# Minibinder mutants against a TNFR-Cys domain-containing protein from Bacteroidota

Target sequence: MKNFKIFLMVIALAATVATNYGCGDDEDVTTCSDGIQNGDETGVDCGGSSCAACPTCSDGVQNGDETGVDCGGSCTACPTCDDGIQNGDEEGVDCGGTNCPVCLVGLQGTKWQSSGDNVATLLAGPPFNVDSIYVEFEELTYHVEQFSGGVKIDLDGSYSQTESGTGNIWDITLMQSSPSALTAVGIYEISADGNILTYEVVQTEPDIGATPPTATDGFGSTNGGALSDWNVQTYEKVE

Starting binder: DKAFEEFLKKQREEMGDEFDKEEQDLMRDIFKIVKRLREQGYSEEEIEDFLDYLREELKKKRKKRKQ

The two are predicted to dock like this:
Amino acid sequence: MKNFKIFLMVIALAATVATNYGCGDDEDVTTCSDGIQNGDETGVDCGGSSCAACPTCSDGVQNGDETGVDCGGSCTACPTCDDGIQNGDEEGVDCGGTNCPVCLVGLQGTKWQSSGDNVATLLAGPPFNVDSIYVEFEELTYHVEQFSGGVKIDLDGSYSQTESGTGNIWDITLMQSSPSALTAVGIYEISADGNILTYEVVQTEPDIGATPPTATDGFGSTNGGALSDWNVQTYEKVE
Amino acid sequence: DKAFEEFLKKQREEMGDEFDKEEQDLMRDIFKIVKRLREQGYSEEEIEDFLDYLREELKKKRKKRKQ
Repeated sequence: MKNFKIFLMVIALAATVATNYGCGDDEDVTTCSDGIQNGDETGVDCGGSSCAACPTCSDGVQNGDETGVDCGGSCTACPTCDDGIQNGDEEGVDCGGTNCPVCLVGLQGTKWQSSGDNVATLLAGPPFNVDSIYVEFEELTYHVEQFSGGVKIDLDGSYSQTESGTGNIWDITLMQSSPSALTAVGIYEISADGNILTYEVVQTEPDIGATPPTATDGFGSTNGGALSDWNVQTYEKVE
Repeated sequence: DKAFEEFLKKQREEMGDEFDKEEQDLMRDIFKIVKRLREQGYSEEEIEDFLDYLREELKKKRKKRKQ
């Protein structure tokens, strides 16, 4: 029994490398007084005759007039990581900086479902007979549940992504580890309302003789456009 | 390739002048995929089903263009 039949079922899906987003360094420091710490203070630069009681704005403890750990009161305002407003040292709305979760970009943290006419032509018919594909993306990894003729196939791997500089299209590389190792390369775009994922990839390792689509040439550009839209996957967002 | 030429002959018989160069180039690339399918152990029956399926998808595309 040859294990290579799984090979072509992943033309539309694939593997990753980590992307690093969300590094920022804003600081708001209020220093008050002469840099002296005494016995009842929990930090340097607070207390004294002209300053509020030390909320020690960097000691990891809520104290003084702080309304949160190391924020509020005489300190910079507490970032609110769930109010829909970018504040504090956040790098995006409700994410990033020292007090909020990492900002997720592109596919990170998203879940998608493809079925019916959304399944790429090359996958929907024999010999692959793909009925539906569910995929979830974590920060660095993905998990796929592909259903073909009522049989579930689980695909797992890692991925990397980069904005292409062409419109809202991203470049993506996928490195599948299970059920077998392969690499796929291509492009994707998430619609402006966030609800539709357009996706086109080809396996590049092991080499199957296909040329990946490019952001410059757009969707349908597998093999320089020779396959038309037959390699384009469409997904709908899953909550 | 002899199998590819037979496929082209069959397509011309069904579609005549409507089987243009762009669609012939599409099918030529599909035959490259077919070679990989064989290397991966797909049977000739599975490959014939694949090609029959794609032939029908080509017909659907042409109907939409005429509407």

All structures and binding outcomes here are computed predictions, not laboratory measurements.

## Binder helices 2 and 3

Relative to the starting binder, the mutant with L to A at position 37 and L to F at position 54 is predicted to bind worse. In helix 2, A37 loses the leucine's contact with target F128. In helix 3, F54 keeps target W230 but loses L122, while binder M27 and I30 also leave W230. Reduced hydrophobic contact is a plausible cause, though either mutation could be responsible. The starting binder remains the working design.

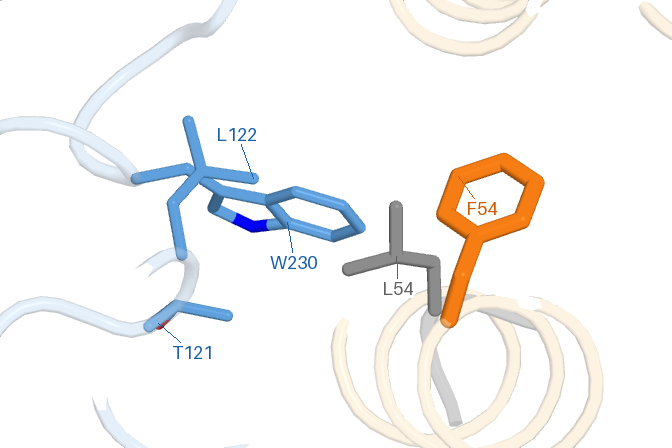
L to F at binder position 54 beside target T121, L122 and W230, with the old side chain gray, the new one orange and target residues blue. In every panel, a dashed line is a polar contact in that particular model; only those that persist from model to model count as bonds in the text.

R to N at position 36, with D to E at position 52, is expected to leave the binder better able to bind. In helix 2, N36 lies against target I208 and hydrogen bonds to its backbone, as arginine did, but with a shorter, neutral side chain. Position 52, in helix 3, makes no lasting target contact in either form. Nearby, binder D29 gains target N223, L37 gains P127 and Y42 gains F128, although M27 loses W230 and L54 loses L122. Neither mutation can be credited alone, and both are carried forward.

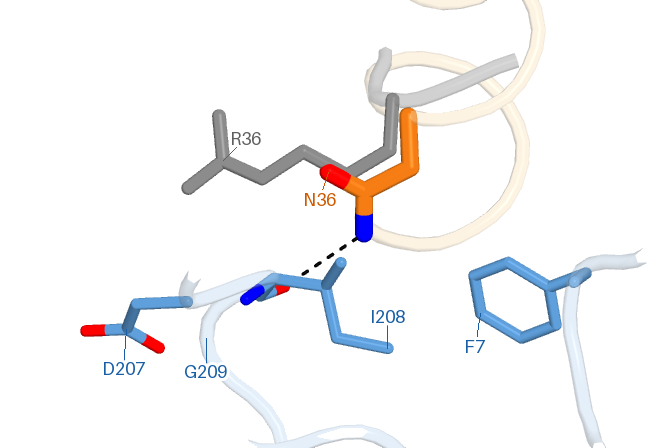
R to N at binder position 36, with target F7, D207, I208 and G209.

With K to I at position 32, predicted association is favored over that of the working design. The lysine, in helix 2, only grazes target G209, and the isoleucine lightly touches both I208 and G209. Binder L54 regains target L122 and E57 reaches W230, while the new contacts of L37 and Y42 lapse. A branched, nonpolar side chain may suit this uncharged stretch of target loop better than a flexible, charged one. The mutation is kept.

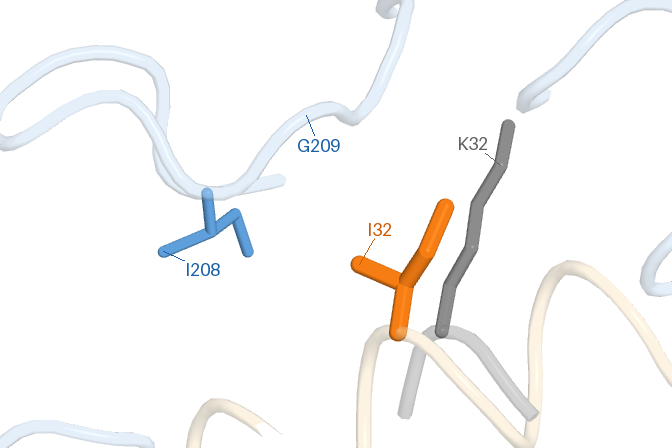
K to I at binder position 32, with target I208 and G209.

## The helix 2 face toward target G209 and L227

Compared with the working design, L to M at position 26 plus D to S at position 29 is predicted to bind better. M26 rests on target L227 and W230, as leucine did. S29 preserves the aspartate's hydrogen bond to target N223 and its contact with L227, and binder I32 now settles against G209. A flexible methionine or the removal of a charge beside L227 could help, but this mutant does not separate the two. Both mutations enter the working design.

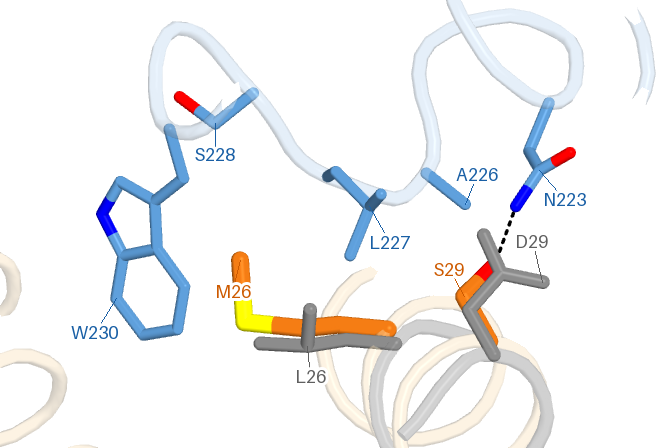
L to M at binder position 26 and D to S at position 29, with target N223, A226, L227, S228 and W230.

S to A at position 29 is expected to leave the binder about as able to bind. Alanine still touches target L227 but has no hydroxyl to bond with N223. Elsewhere, binder I33 gains target L8, and E46 loses a salt bridge to target K2. The N223 hydrogen bond thus appears dispensable when the side chain stays small. The working design retains serine.

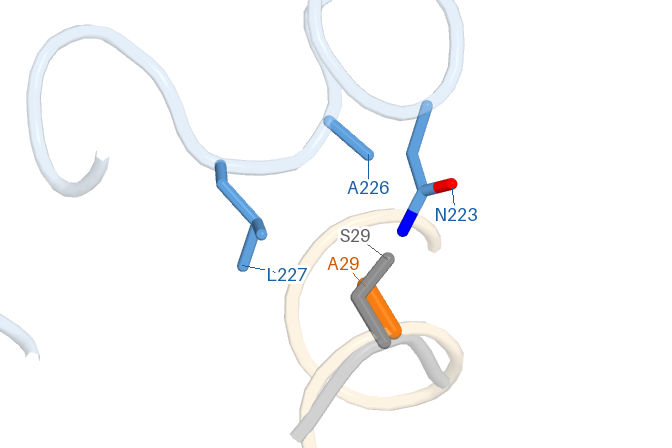
S to A at binder position 29, with target N223, A226 and L227.

For the mutant carrying S to L at position 29 and L to N at position 37, predicted association is strongly disfavored relative to the working design. L29 meets target N223 and L227 without a hydrogen bond, and polar N37 only brushes P127 and F128. Binder N36 loses its bond to the I208 backbone, and I33 and L54 both lose target L122. Extra bulk at 29, weaker hydrophobic contact at 37, or both may unsettle the helix. The pair is dropped.

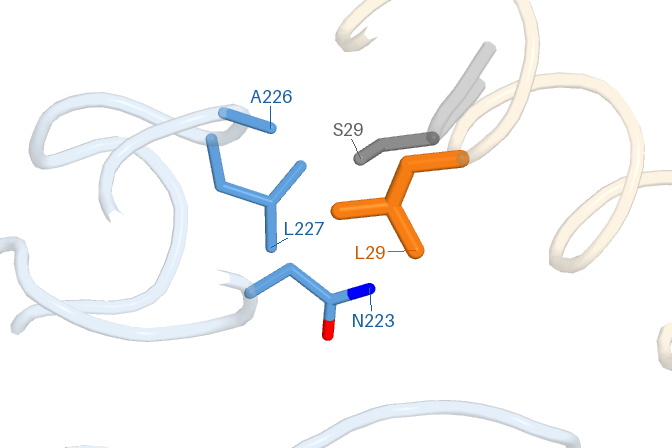
S to L at binder position 29, with target N223, A226 and L227.

Against the working design, I to K at position 32 is predicted to bind far worse. Restoring lysine reduces a steady contact with target G209 to a glancing one, and binder L54 again loses target L122. New contacts elsewhere, including binder L58 with target W230, evidently do not compensate. This reversal supports a preference for isoleucine over lysine here, and I32 stays.

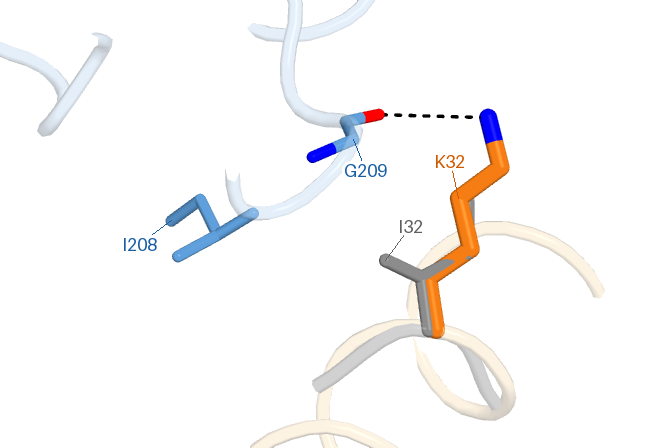
I to K at binder position 32, with target I208 and G209.

I to P at position 32, with I to M at position 33, is expected to leave the binder less able to bind. P32 still meets target G209, but proline lacks the backbone NH that a helix uses for hydrogen bonding. I33 sits against target L122 and L227, whereas M33 only skims L8, L122 and I208. The bond from binder N36 to the I208 backbone also disappears. Helix distortion and a looser nonpolar fit are both plausible, and neither mutation is kept.

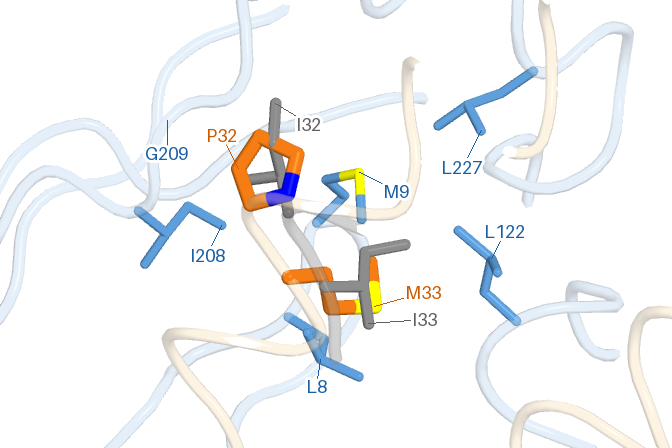
I to P at binder position 32 and I to M at position 33, with target L8, M9, L122, I208, G209 and L227.

## The end of helix 2 and surrounding positions

With Q to H at position 40, predicted association is on par with that of the working design. Q40, near the end of helix 2, lies against target K5, whereas histidine finds no consistent partner. Binder L37 picks up target P127. The K5 contact seems to contribute little, and the working design is unchanged.

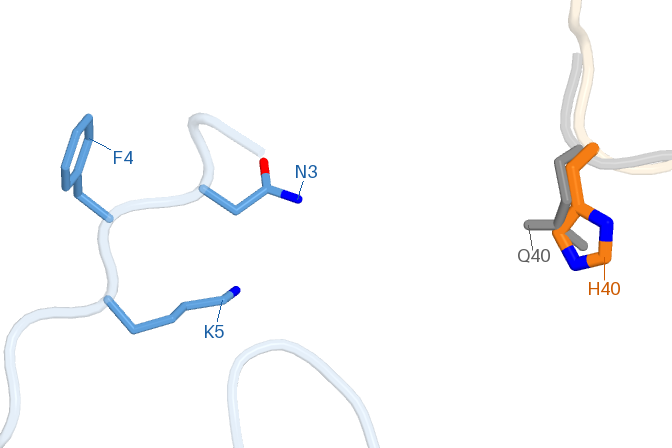
Q to H at binder position 40, with target N3, F4 and K5.

Relative to the working design, Q to E at position 40 is predicted to bind about the same. Glutamate could in principle pair with target K2 or K5, but it only brushes these lysines and I6, forming no salt bridge. Opposite charges nearby bring no evident benefit, so Q40 remains.

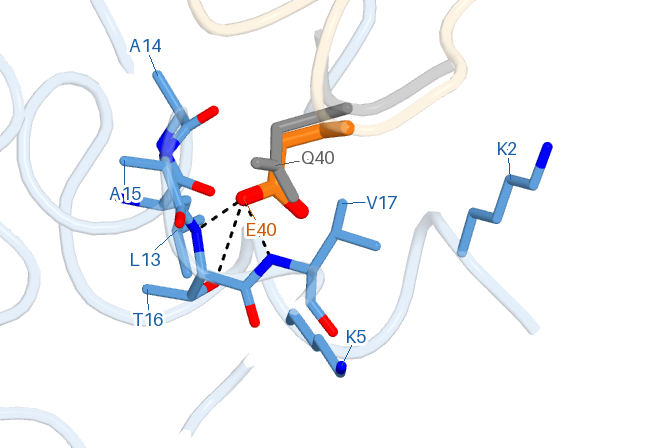
Q to E at binder position 40, with target K2, K5 and residues L13 to V17.

E to Q at position 5, with I to T at position 32, is expected to make the binder less able to bind. Binder position 5, in helix 1, has no regular target contact before or after. T32 keeps the contact with target G209, but binder L54 loses target L122. Threonine is branched like isoleucine yet smaller and more polar, which makes it the likelier cause, although the mutant does not isolate it. Both mutations are set aside.

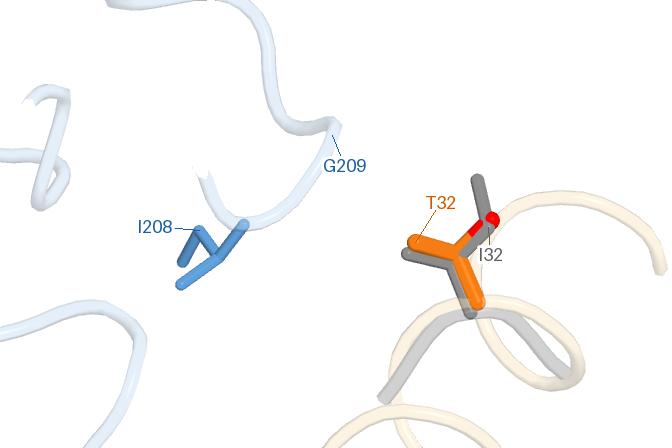
I to T at binder position 32, with target I208 and G209.

For the mutant with L to I at position 37 and Q to K at position 40, modelled association is strongly disfavored. I37 still touches target F128, while K40 leaves target K5 and hydrogen bonds to Q203. Binder N36 loses its bond to the I208 backbone. Altered branching at 37 or a positive charge near the target's lysines may shift this end of the helix, but the contacts do not settle which. The working design stands.

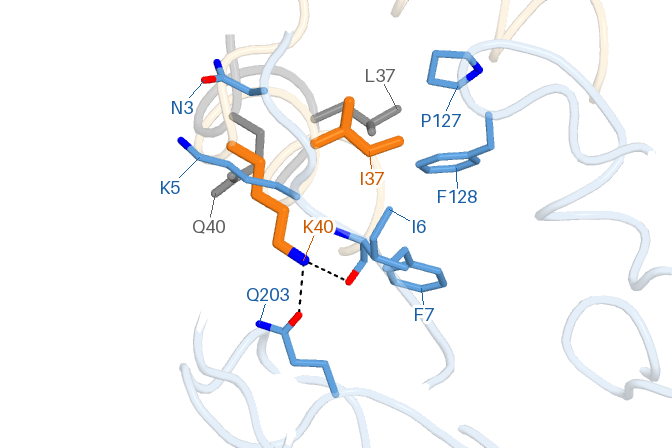
L to I at binder position 37 and Q to K at position 40, with target N3, K5, I6, F7, P127, F128 and Q203.

Compared with the working design, M to I at position 26 plus Q to Y at position 40 is predicted to bind worse. I26 retains target W230 but loses L227, and Y40 trades K5 for faint contacts with target N3 and Q203. Binder I32 also leaves target G209. Isoleucine may be the wrong shape to span L227 and W230, though a tyrosine effect cannot be excluded. Neither mutation is retained.

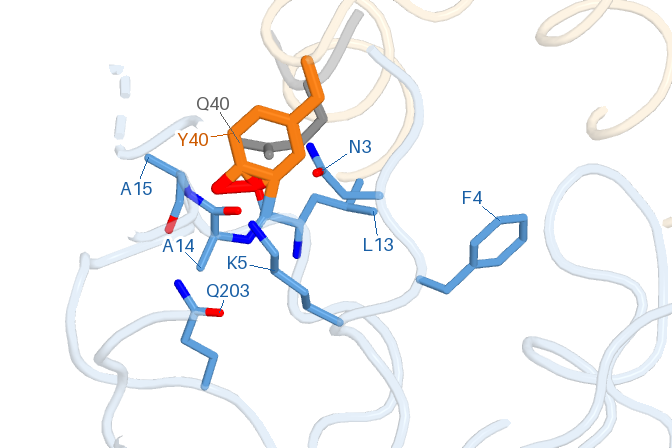
Q to Y at binder position 40, with target N3, F4, K5, L13, A14, A15 and Q203.

## The interface rim and the binder loop

R to Q at position 12, with K to M at position 61, is expected to leave the binder about as able to bind. Position 12, in helix 1, makes no persistent target contact with either residue. Near the end of helix 3, K61 just reaches target S228, whereas M61 lies against W230. This added nonpolar contact yields no clear gain, and the pair is not adopted.

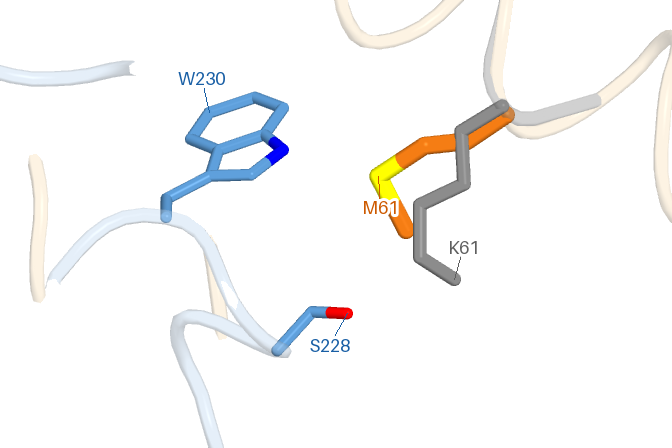
K to M at binder position 61, with target S228 and W230.

With Q to M at position 40, computed association is on par with that of the working design. The side chain moves from target K5 to I6, a chemically suitable partner for methionine. The exchange appears neutral, and glutamine stays.

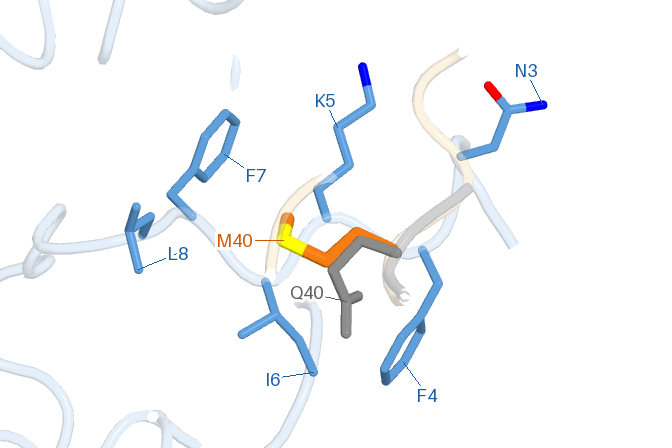
Q to M at binder position 40, with target residues N3 to L8.

Relative to the working design, Q to F at position 40 is predicted to bind about the same. The ring rests against target F4 instead of K5, and binder E46 loses its salt bridge to target K2. With polar, acidic and nonpolar residues all faring alike, position 40 appears to depend on no particular partner. The mutation is not carried forward.

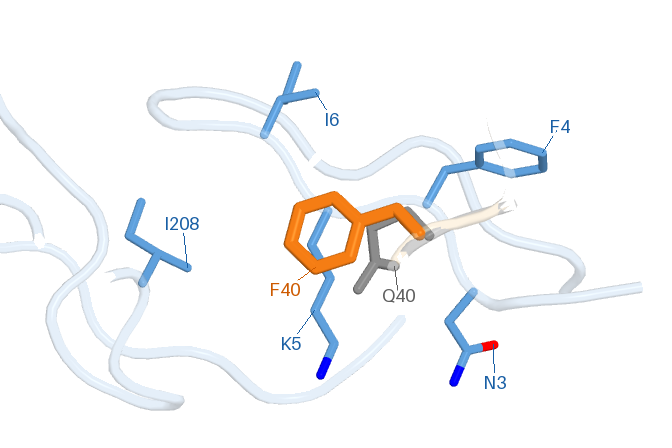
Q to F at binder position 40, with target N3, F4, K5, I6 and I208.

Y to P at position 42, with K to M at position 61, is expected to leave the binder far less able to bind. Y42, in the loop between helices 2 and 3, touches target K2, F4 and P127. Neither P42 nor M61 holds a target contact, and the binder shifts on the target, separating S29 from N223 and L227, and I32 from G209. Because M61 is tolerated alongside Q12, the likelier cause is at position 42, through loss of the ring or a proline-constrained loop. The pair is discarded.

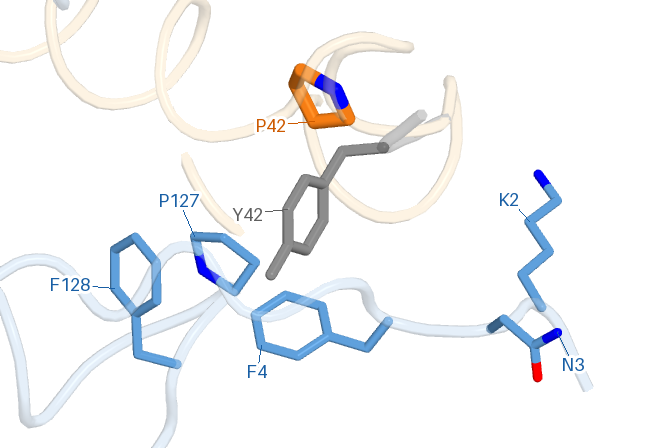
Y to P at binder position 42, with target K2, N3, F4, P127 and F128.

## What the predictions favor against this target

The best design carries M26, S29, I32, N36 and E52. It has a confidently modelled interface and is predicted to bind far better than the starting binder.

Final binder: DKAFEEFLKKQREEMGDEFDKEEQDMMRSIFIIVKNLREQGYSEEEIEDFLEYLREELKKKRKKRKQ

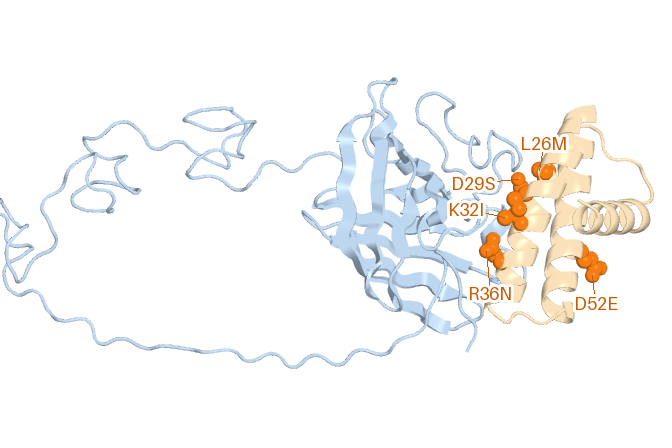
The final complex, with the target pale blue, the binder pale orange and side chains that differ from the start as orange spheres.

The predictions favor a largely nonpolar face on helices 2 and 3. Binder M26, I33 and L54 cover target L122, L227 and W230, and L37 meets F128. Aromatic Y42 and F50 contact target P127, while Y53 lies along G125 and P126 and hydrogen bonds to the T121 backbone. Binder F50 and Y53 are never mutated, so their importance is inferred from contacts alone.

The clearest single preference is isoleucine over lysine at binder position 32, facing target G209. Position 29 suits a small, neutral residue, either serine or alanine. N36 supplies a hydrogen bond to the target I208 backbone, and every mutant that loses it fares worse. Position 40 accepts H, E, M or F without predicted gain.

Beyond K32, the changes to avoid come from paired mutations, so individual blame is uncertain. The predictions disfavor mutants with proline at binder position 32 or 42, threonine at 32, isoleucine at 26, leucine at 29, methionine at 33, lysine or tyrosine at 40, or a replacement for the leucine at 37 or 54.